Designing a minibinder for a bacterial nucleotidase

This site on a bacterial nucleotidase mixes greasy side chains with charged and polar groups, spread over strands, loops and helices. A binder has to cover the greasy parts while making up for the water it strips from the rest. Here a helical minibinder of 86 residues takes on that problem. All structures and binding effects below are computed predictions, not measurements.

Target sequence: MSRIVIVDIDNCIANVNKALKDKGYRTDIYPSPVPSRLFDDGSIFKNAEPMKSVIENIEGIIDDKKDMCMFLTSRPNKKHISSEITRQWINEHTPFTFPFYFTDGVPKGEVIRKVFSDKAIREYEWIIFDDSPHEIISYLNLKNDINVDMEIYIPAWEYNSHIDVGKKI

Starting binder sequence: SLEYAQDRILRAIYQLFLWLRAGIKHDALDAAEDSLRKIREELERGRAIANGNPDHIKALNEYQRERDELAEVVKEAIAEQERRAQ

Computed backbone of the complex, before any changes:
């Protein structure tokens, strides 16, 4: 059975939490209480350090010759600068060559149902990499609603330490 | 290295092919166009690294052809979406 792999960017492979913490914002709660305009010029994203251990774990788990892989991100897509910064960052810091999909604020489990029909979703095994508690809930809702084979890998952060489903990485 | 650049080009082409084959809904076509742009950029980088070597240029021309075929698939998908919206 073919596998679909969905990879988050921020606080999964790109250390945005460190960039926010360096500016004095709390990152032990989700979401971090930052003004939305903080992200407007894209500098937080451009300068984020790669999470090399997570990137290596993802490389070890996926088979990029057989798996259908996609980045699924809540980064702003309305400014081409943000989108260009994202592509450049991935190119610079990762071996990954996946297509991007920007959520536009839609929970990621719901985005999957926008991208695929329920029948198509059931035909694949799903592998998810995401740190966000509300996105993980959204994926679990999808998994349970249509009984899909899904495994969730969670980059460990303080704000997701209470989540006991999936696998911490 | 040129081998690394060729590998990235092939992986990007293959990933886009798999997504288009799976029948992604029209909402994902912007992501497909972005992927085509990335593949073009990697091809340009590979050509600079090849520095006129005929064997390397031949391989890159084959990848260019594959990218152009996928670009036609994306173009047709966008055109079909526009017809259905009428």
């Amino acid at each position: 059975m073919s596998r679909i792999v969905i990879v988050d960017i921020d606080n999964c492979i790109a250390n945005v939490n460190k960039a926010l913490k360096d500016k004095g914002y709390r990152t032990d709660i989700y979401p971090s209480p930052v003004p939305s305009r903080l992200f407007d010029d894209g500098s937080i994203f451009k300068n984020a350090e790669p999470m090399k251990s997570v990137i290596e774990n993802i490389e070890g788990i996926i088979d990029d010759k057989k798996d259908m892989c996609m980045f699924l991100t809540s980064r702003p897509n309305k400014k081409h600068i943000s989108s260009e910064i994202t592509r450049q960052w991935i190119n610079e810091h990762t071996p990954f060559t996946f297509p991007f999909y920007f959520t536009d604020g839609v929970p990621k489990g719901e985005v999957i149902r926008k991208v695929f029909s329920d029948k198509a979703i059931r035909e694949y095994e799903w592998i998810i990499f995401d740190d966000s508690p509300h996105e993980i809930i959204s994926y679990l809702n999808l998994k349970n609603d249509i009984n899909v084979d899904m495994e969730i890998y969670i980059p460990a952060w303080e704000y997701n330490s209470h989540i006991d489903v999936g696998k911490k990485i | 290295s040129l081998e690394y650049a060729q590998d990235r080009i092939l992986r990007a082409i293959y990933q886009l092919f798999l997504w288009l084959r799976a029948g992604i809904k029209h909402d994902a076509l912007d992501a497909a166009e972005d992927s085509l742009r990335k593949i073009r950029e990697e091809l340009e980088r590979g050509r600079a690294i090849a520095n006129g070597n005929p064997d390397h240029i031949k391989a890159l021309n084959e990848y260019q052809r594959e990218r152009d075929e996928l670009a036609e698939v994306v173009k047709e998908a966008i055109a079909e979406q526009e017809r259905r919206a009428q």

Each trial makes replacements in the running best binder and is compared with it.

Trial 1. Y14H and A22P both alter the binder's first helix. The starting design has no reliable modelled pose, so neither old residue has contacts to describe. Is this variant worth synthesizing for tighter binding? Result: Yes, predicted binding improves greatly, and it becomes the running best. His14 rests against the target's Lys65 and hydrogen-bonds to its backbone, while Pro22 makes no consistent contact. The histidine may help anchor the helix and the proline may reshape it, but their contributions cannot be separated.

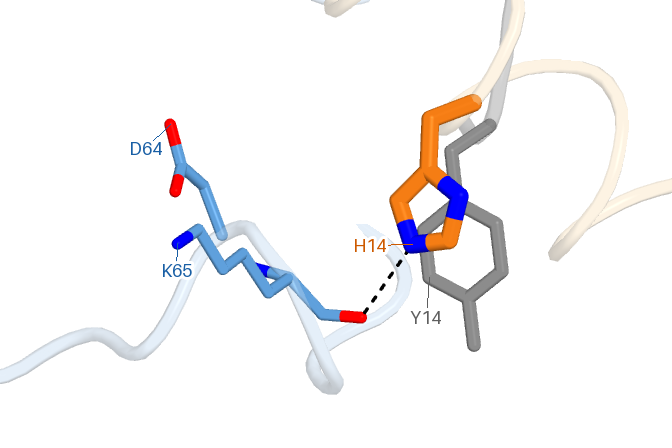
Y14H near the target's Asp64 and Lys65, with the old side chain gray, the new one orange and target residues blue. Here and below, any dashes link polar atoms that lie close in one sampled model; a bond that most other predictions lack is treated as absent in the text.

Trial 2. R8K and R21L replace two arginines in the first helix. Arg8 lies against the target's Asn91 and Thr97 and hydrogen-bonds to Asn91 and the backbone of Thr94 and Phe96. Arg21 only grazes the target's Ser2 and Met68. Is binding tightened or loosened? Result: Greatly loosened, by prediction, with no dependable pose. Lysine keeps the charge but probably cannot reproduce arginine's spread of hydrogen bonds, though R21L may share the blame.

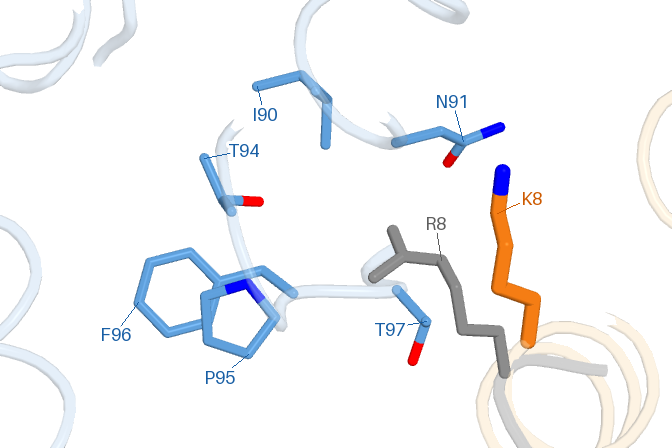
R8K overlaid on the earlier pose, near the target's Asn91, Thr94, Phe96 and Thr97.

Trial 3. I24M changes a first-helix residue that sits against the target's Met68 and Tyr124. Would you keep the variant or drop it? Result: Drop it; predicted binding suffers badly, and the pose becomes uncertain. Both side chains are hydrophobic, so isoleucine's compact, branched shape may suit this pose better than flexible methionine.

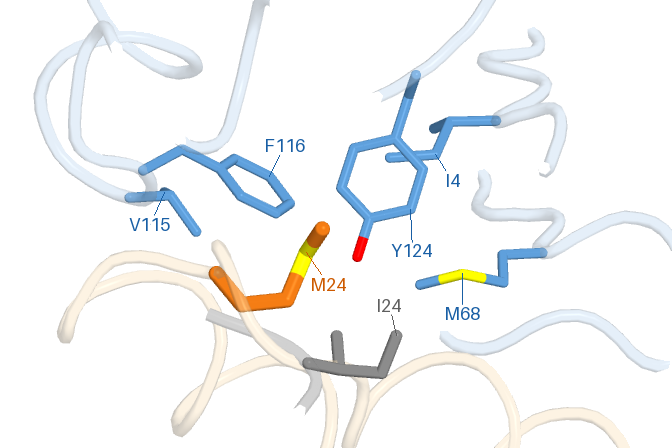
I24M overlaid on the earlier pose, near the target's Met68 and Tyr124.

Trial 4. Assume H26N is introduced at the end of the first helix, where His26 leans on the target's Phe116. Is binding predicted to drop? Result: Yes, steeply, and no clear pose emerges. Asparagine's small amide probably makes a poorer partner for phenylalanine than histidine's aromatic ring.

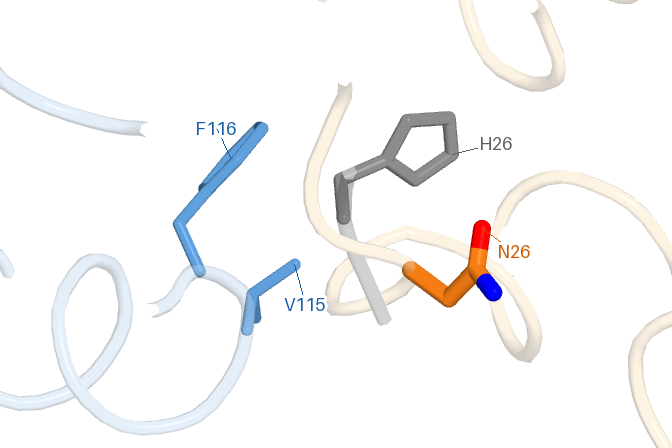
H26N overlaid on the earlier pose, near the target's Val115 and Phe116.

Trial 5. Q15Y acts in the middle of the first helix. Gln15 hydrogen-bonds to the target's backbone at Asp64, Asp67 and Cys69, and nestles against Cys69 and Phe98. Would the replacement strengthen the grip? Result: No, the modelled grip is much weaker, with no convincing pose. Glutamine's amide both donates and accepts hydrogen bonds in a small space, which bulky tyrosine is unlikely to manage.

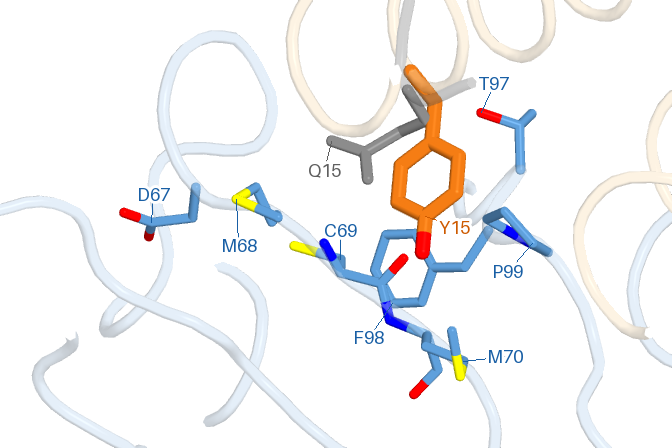
Q15Y overlaid on the earlier pose, near the target's Asp67, Cys69 and Phe98.

Trial 6. K25R changes a lysine late in the first helix, close to the like-charged Lys119 of the target. Is this variant worth making? Result: No, it is predicted to bind far worse and has no reliable pose. Arginine leaves any repulsion in place, but the contacts do not explain so large a loss.

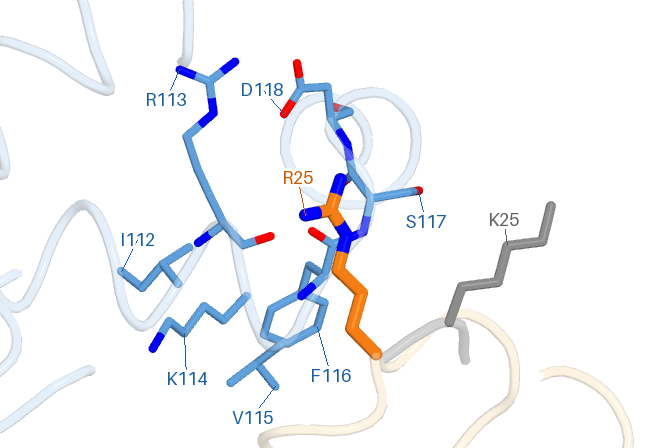
K25R overlaid on the earlier pose, near the target's Val115, Phe116 and Ser117.

Trial 7. K38M alters the second helix, where Lys38 lies against the target's Arg87. Does binding tighten or loosen? Result: It is predicted to tighten, and this becomes the running best. Met38 still touches Arg87, although the binder's Arg11 loses a hydrogen bond to the backbone of the target's Pro95. Methionine plausibly preserves the packing while removing a positive charge from beside another.

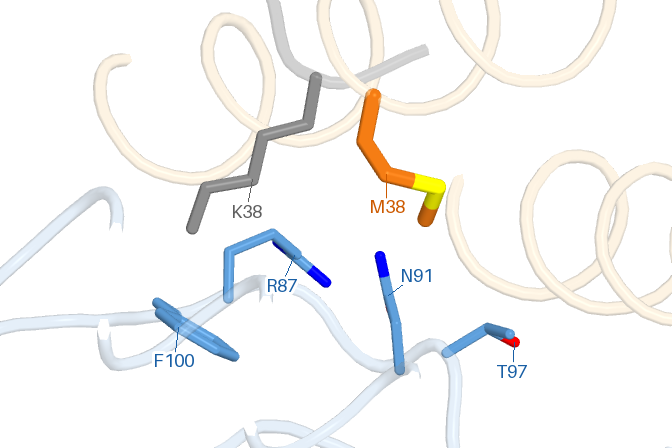
K38M with the target's Arg87, Asn91, Thr97 and Phe100.

Trial 8. W19I replaces a first-helix tryptophan that covers the target's Ile4, Met68, Cys69, Met70, Pro99 and Phe116 and hydrogen-bonds to the Cys69 backbone. Keep it or drop it? Result: Drop it; computed binding falls sharply, and the binder has no settled placement. Isoleucine is greasy but probably too small to span this patch, and its side chain cannot hydrogen-bond.

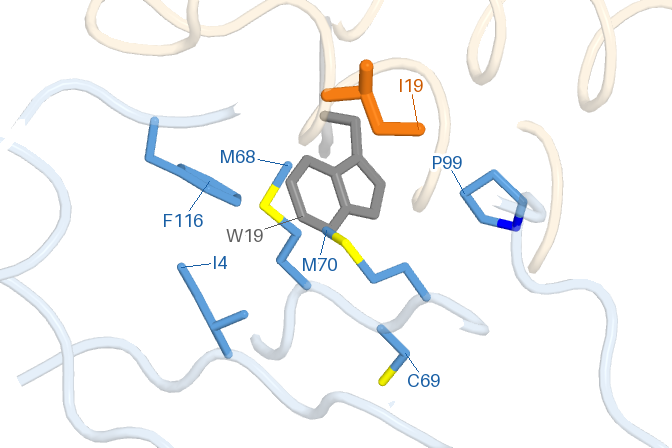
W19I with the target's Ile4, Met68, Cys69, Met70, Pro99 and Phe116.

Trial 9. Suppose R8H alone is introduced, replacing the arginine that bonds to the target's Asn91 and the backbone of Thr94 and Phe96. Is binding expected to fall? Result: Yes, a long way, leaving no trustworthy pose. This isolates position 8 and suggests that shorter, mostly uncharged histidine cannot reach the same set of partners.

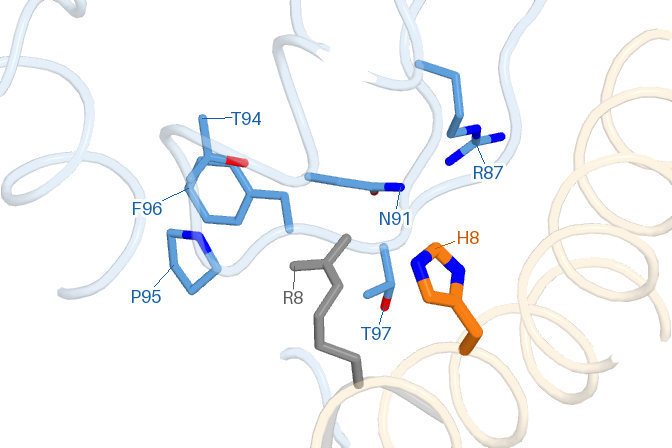
R8H overlaid on the earlier pose, near the target's Asn91, Thr94, Phe96 and Thr97.

Trial 10. L18N and E42D alter one helix each. Leu18 rests on the target's Lys66, while Glu42 just brushes the target's Asn91. Would the pair strengthen the hold? Result: No, the predicted hold weakens greatly, and the pose is unresolved. Asparagine may sit poorly against lysine's hydrocarbon stem, and aspartate favors helices less than glutamate. Either could be responsible.

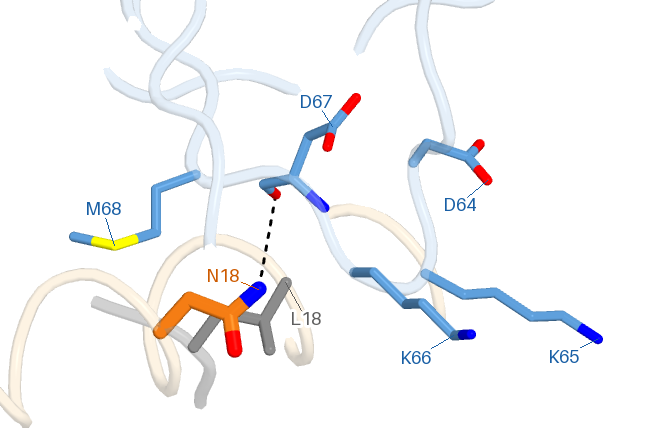
L18N with the target's Lys65, Lys66 and Asp67.

Trial 11. R8S comes with S35D. Arg8 holds the target's Asn91 and neighboring loop, while Ser35, in the second helix, makes only glancing contact with the target's Arg87 and Pro99. Is the variant worth synthesizing? Result: No, it is expected to bind much worse, with no dependable pose. Serine seems too short for arginine's job, consistent with the other position 8 trials, though Asp35 may also contribute.

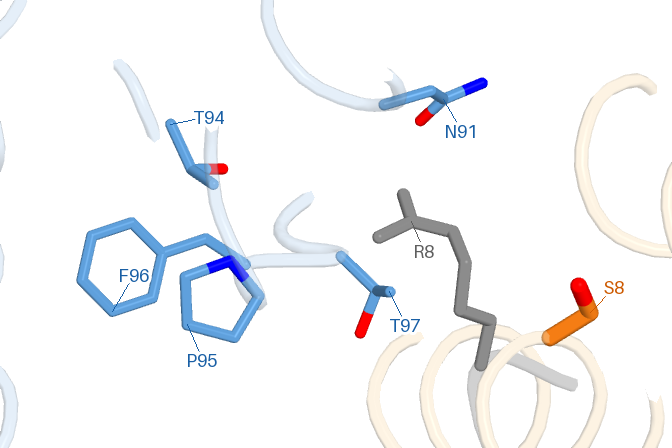
R8S overlaid on the earlier pose, near the target's Asn91, Thr94, Phe96 and Thr97.

Trial 12. W19L returns to the tryptophan spanning the target's patch from Ile4 and Met70 to Phe116. Is binding tightened or loosened? Result: Much loosened in the model. Leu19 touches only the target's Met68 and Pro99. The binder's Gly23 and Lys25 gain backbone hydrogen bonds to the target's Ser117 and Val115, respectively. However, Arg8 loses its packing on the target's Asn91 and its bond to Phe96, and Arg11 leaves the target's Thr97. An underfilled patch apparently unsettles contacts further along the helix.

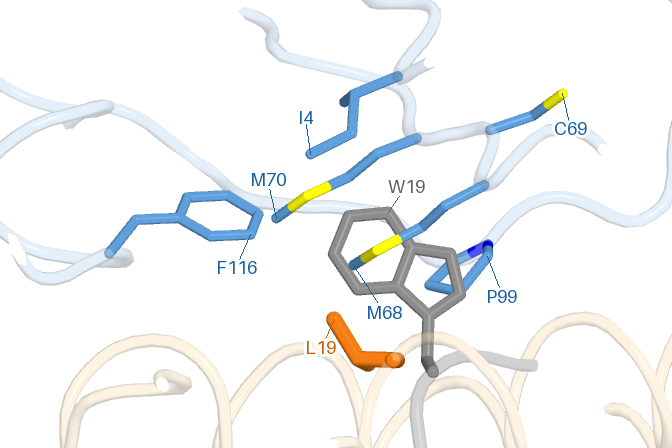
W19L with the target's Ile4, Met68, Cys69, Met70, Pro99 and Phe116.

Trial 13. Y4Q and W19T both lie in the first helix. Tyr4 skims the target's Asn91 and Thr94, while Trp19 covers the hydrophobic patch. Would you keep this pair? Result: Drop it; predicted binding is far poorer, with no clear pose. Small, polar threonine probably leaves the patch uncovered, although the effect of Y4Q is not separable.

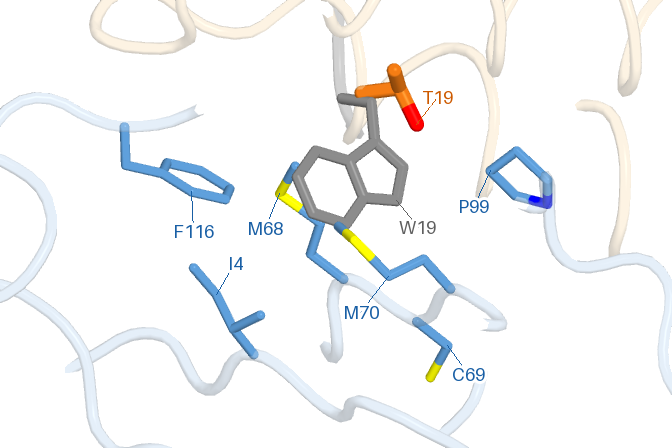
W19T with the target's Ile4, Met68, Cys69, Met70, Pro99 and Phe116.

Trial 14. Assume D27G is introduced in the loop after the first helix, where Asp27 makes a backbone-to-backbone hydrogen bond with the target's Val115. Is binding predicted to drop? Result: No, it is predicted to rise greatly, giving a new running best. Gly27 has no lasting target contact, and the pose shifts. The binder's Arg11 regains its bond to the target's Pro95 backbone, Leu16 meets the target's Pro99, and Pro22 takes over from Ile24 against the target's Met68. The binder's Asp34 loses its salt bridge with the target's Arg87. Glycine's flexibility may let the loop turn so that the helix seats better.

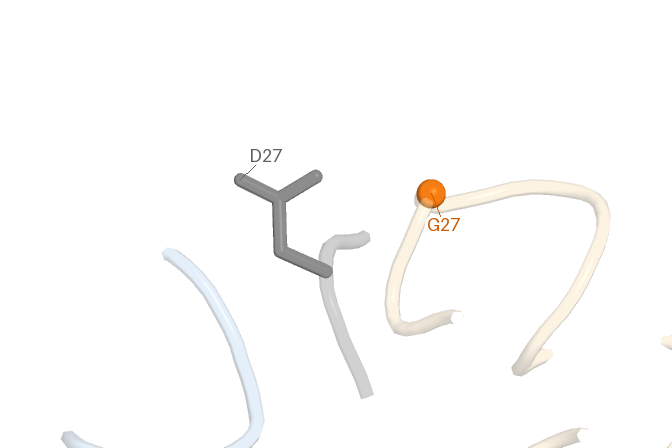
D27G with the old binder overlaid on the new pose, and no target residue close enough to draw.

Trial 15. R11Y and R45Y replace an arginine in each helix. Arg11 forms a salt bridge with the target's Asp64, bonds to the Pro95 backbone and lies on Thr97. Arg45 presses against the target's like-charged Arg87. Would the pair strengthen the grip? Result: No, the computed grip weakens greatly. Tyr11 touches the target's Lys65 and Thr97 but makes neither polar link, Tyr45 finds no steady partner, and the binder's Gln15 leaves the target's Phe98. The lost polar links may outweigh any relief from repulsion, but neither replacement is tested alone.

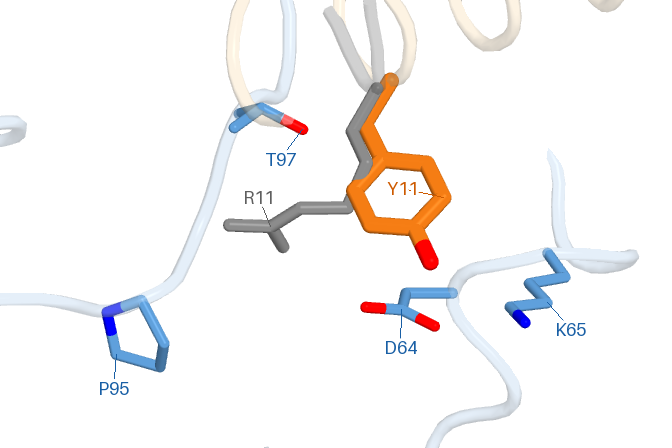
R11Y with the target's Asp64, Lys65, Pro95 and Thr97.

The overall best comes from trial 14 and carries Y14H, A22P, K38M and D27G. It has a confidently modelled interface and is predicted to bind far better than the start.

Final binder sequence: SLEYAQDRILRAIHQLFLWLRPGIKHGALDAAEDSLRMIREELERGRAIANGNPDHIKALNEYQRERDELAEVVKEAIAEQERRAQ

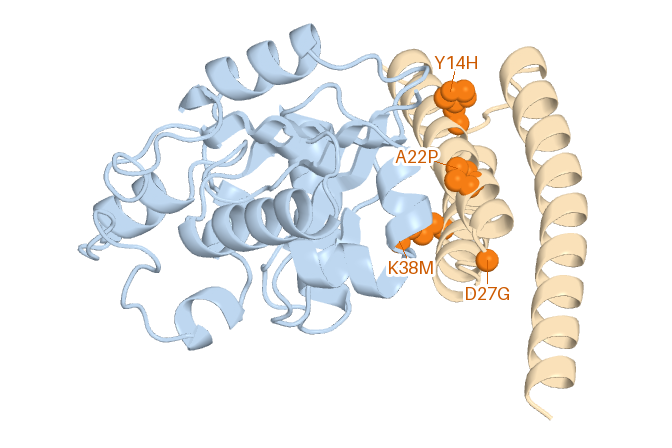
The final complex, with the target pale blue, the binder pale orange and side chains that differ from the start as orange spheres.

For this target, the predictions favor a first helix that combines hydrophobic coverage with hydrogen bonds to exposed backbone. The clearest preferences are tryptophan at binder position 19, over the target's Met68 and Met70 patch, glutamine's compact amide at 15, and long, multiply bonding arginine at 8. Histidine's ring suits position 26, which in the final pose meets the target's Ala120 and Tyr124. Arg11, His14, Leu18 and Pro22 also carry the binder's interface, though they are tested only in paired replacements.

Around this core, the predictions favor flexible glycine at 27 and uncharged methionine at 38, which ends up against the target's Tyr101. They disfavor smaller side chains at 8 and 19, a bulky ring at 15, and asparagine at 26. Even conservative replacements call for caution: in the earlier pose, isoleucine is preferred to methionine at 24 and lysine to arginine at 25, and that lysine finishes in a salt bridge with the target's Glu123.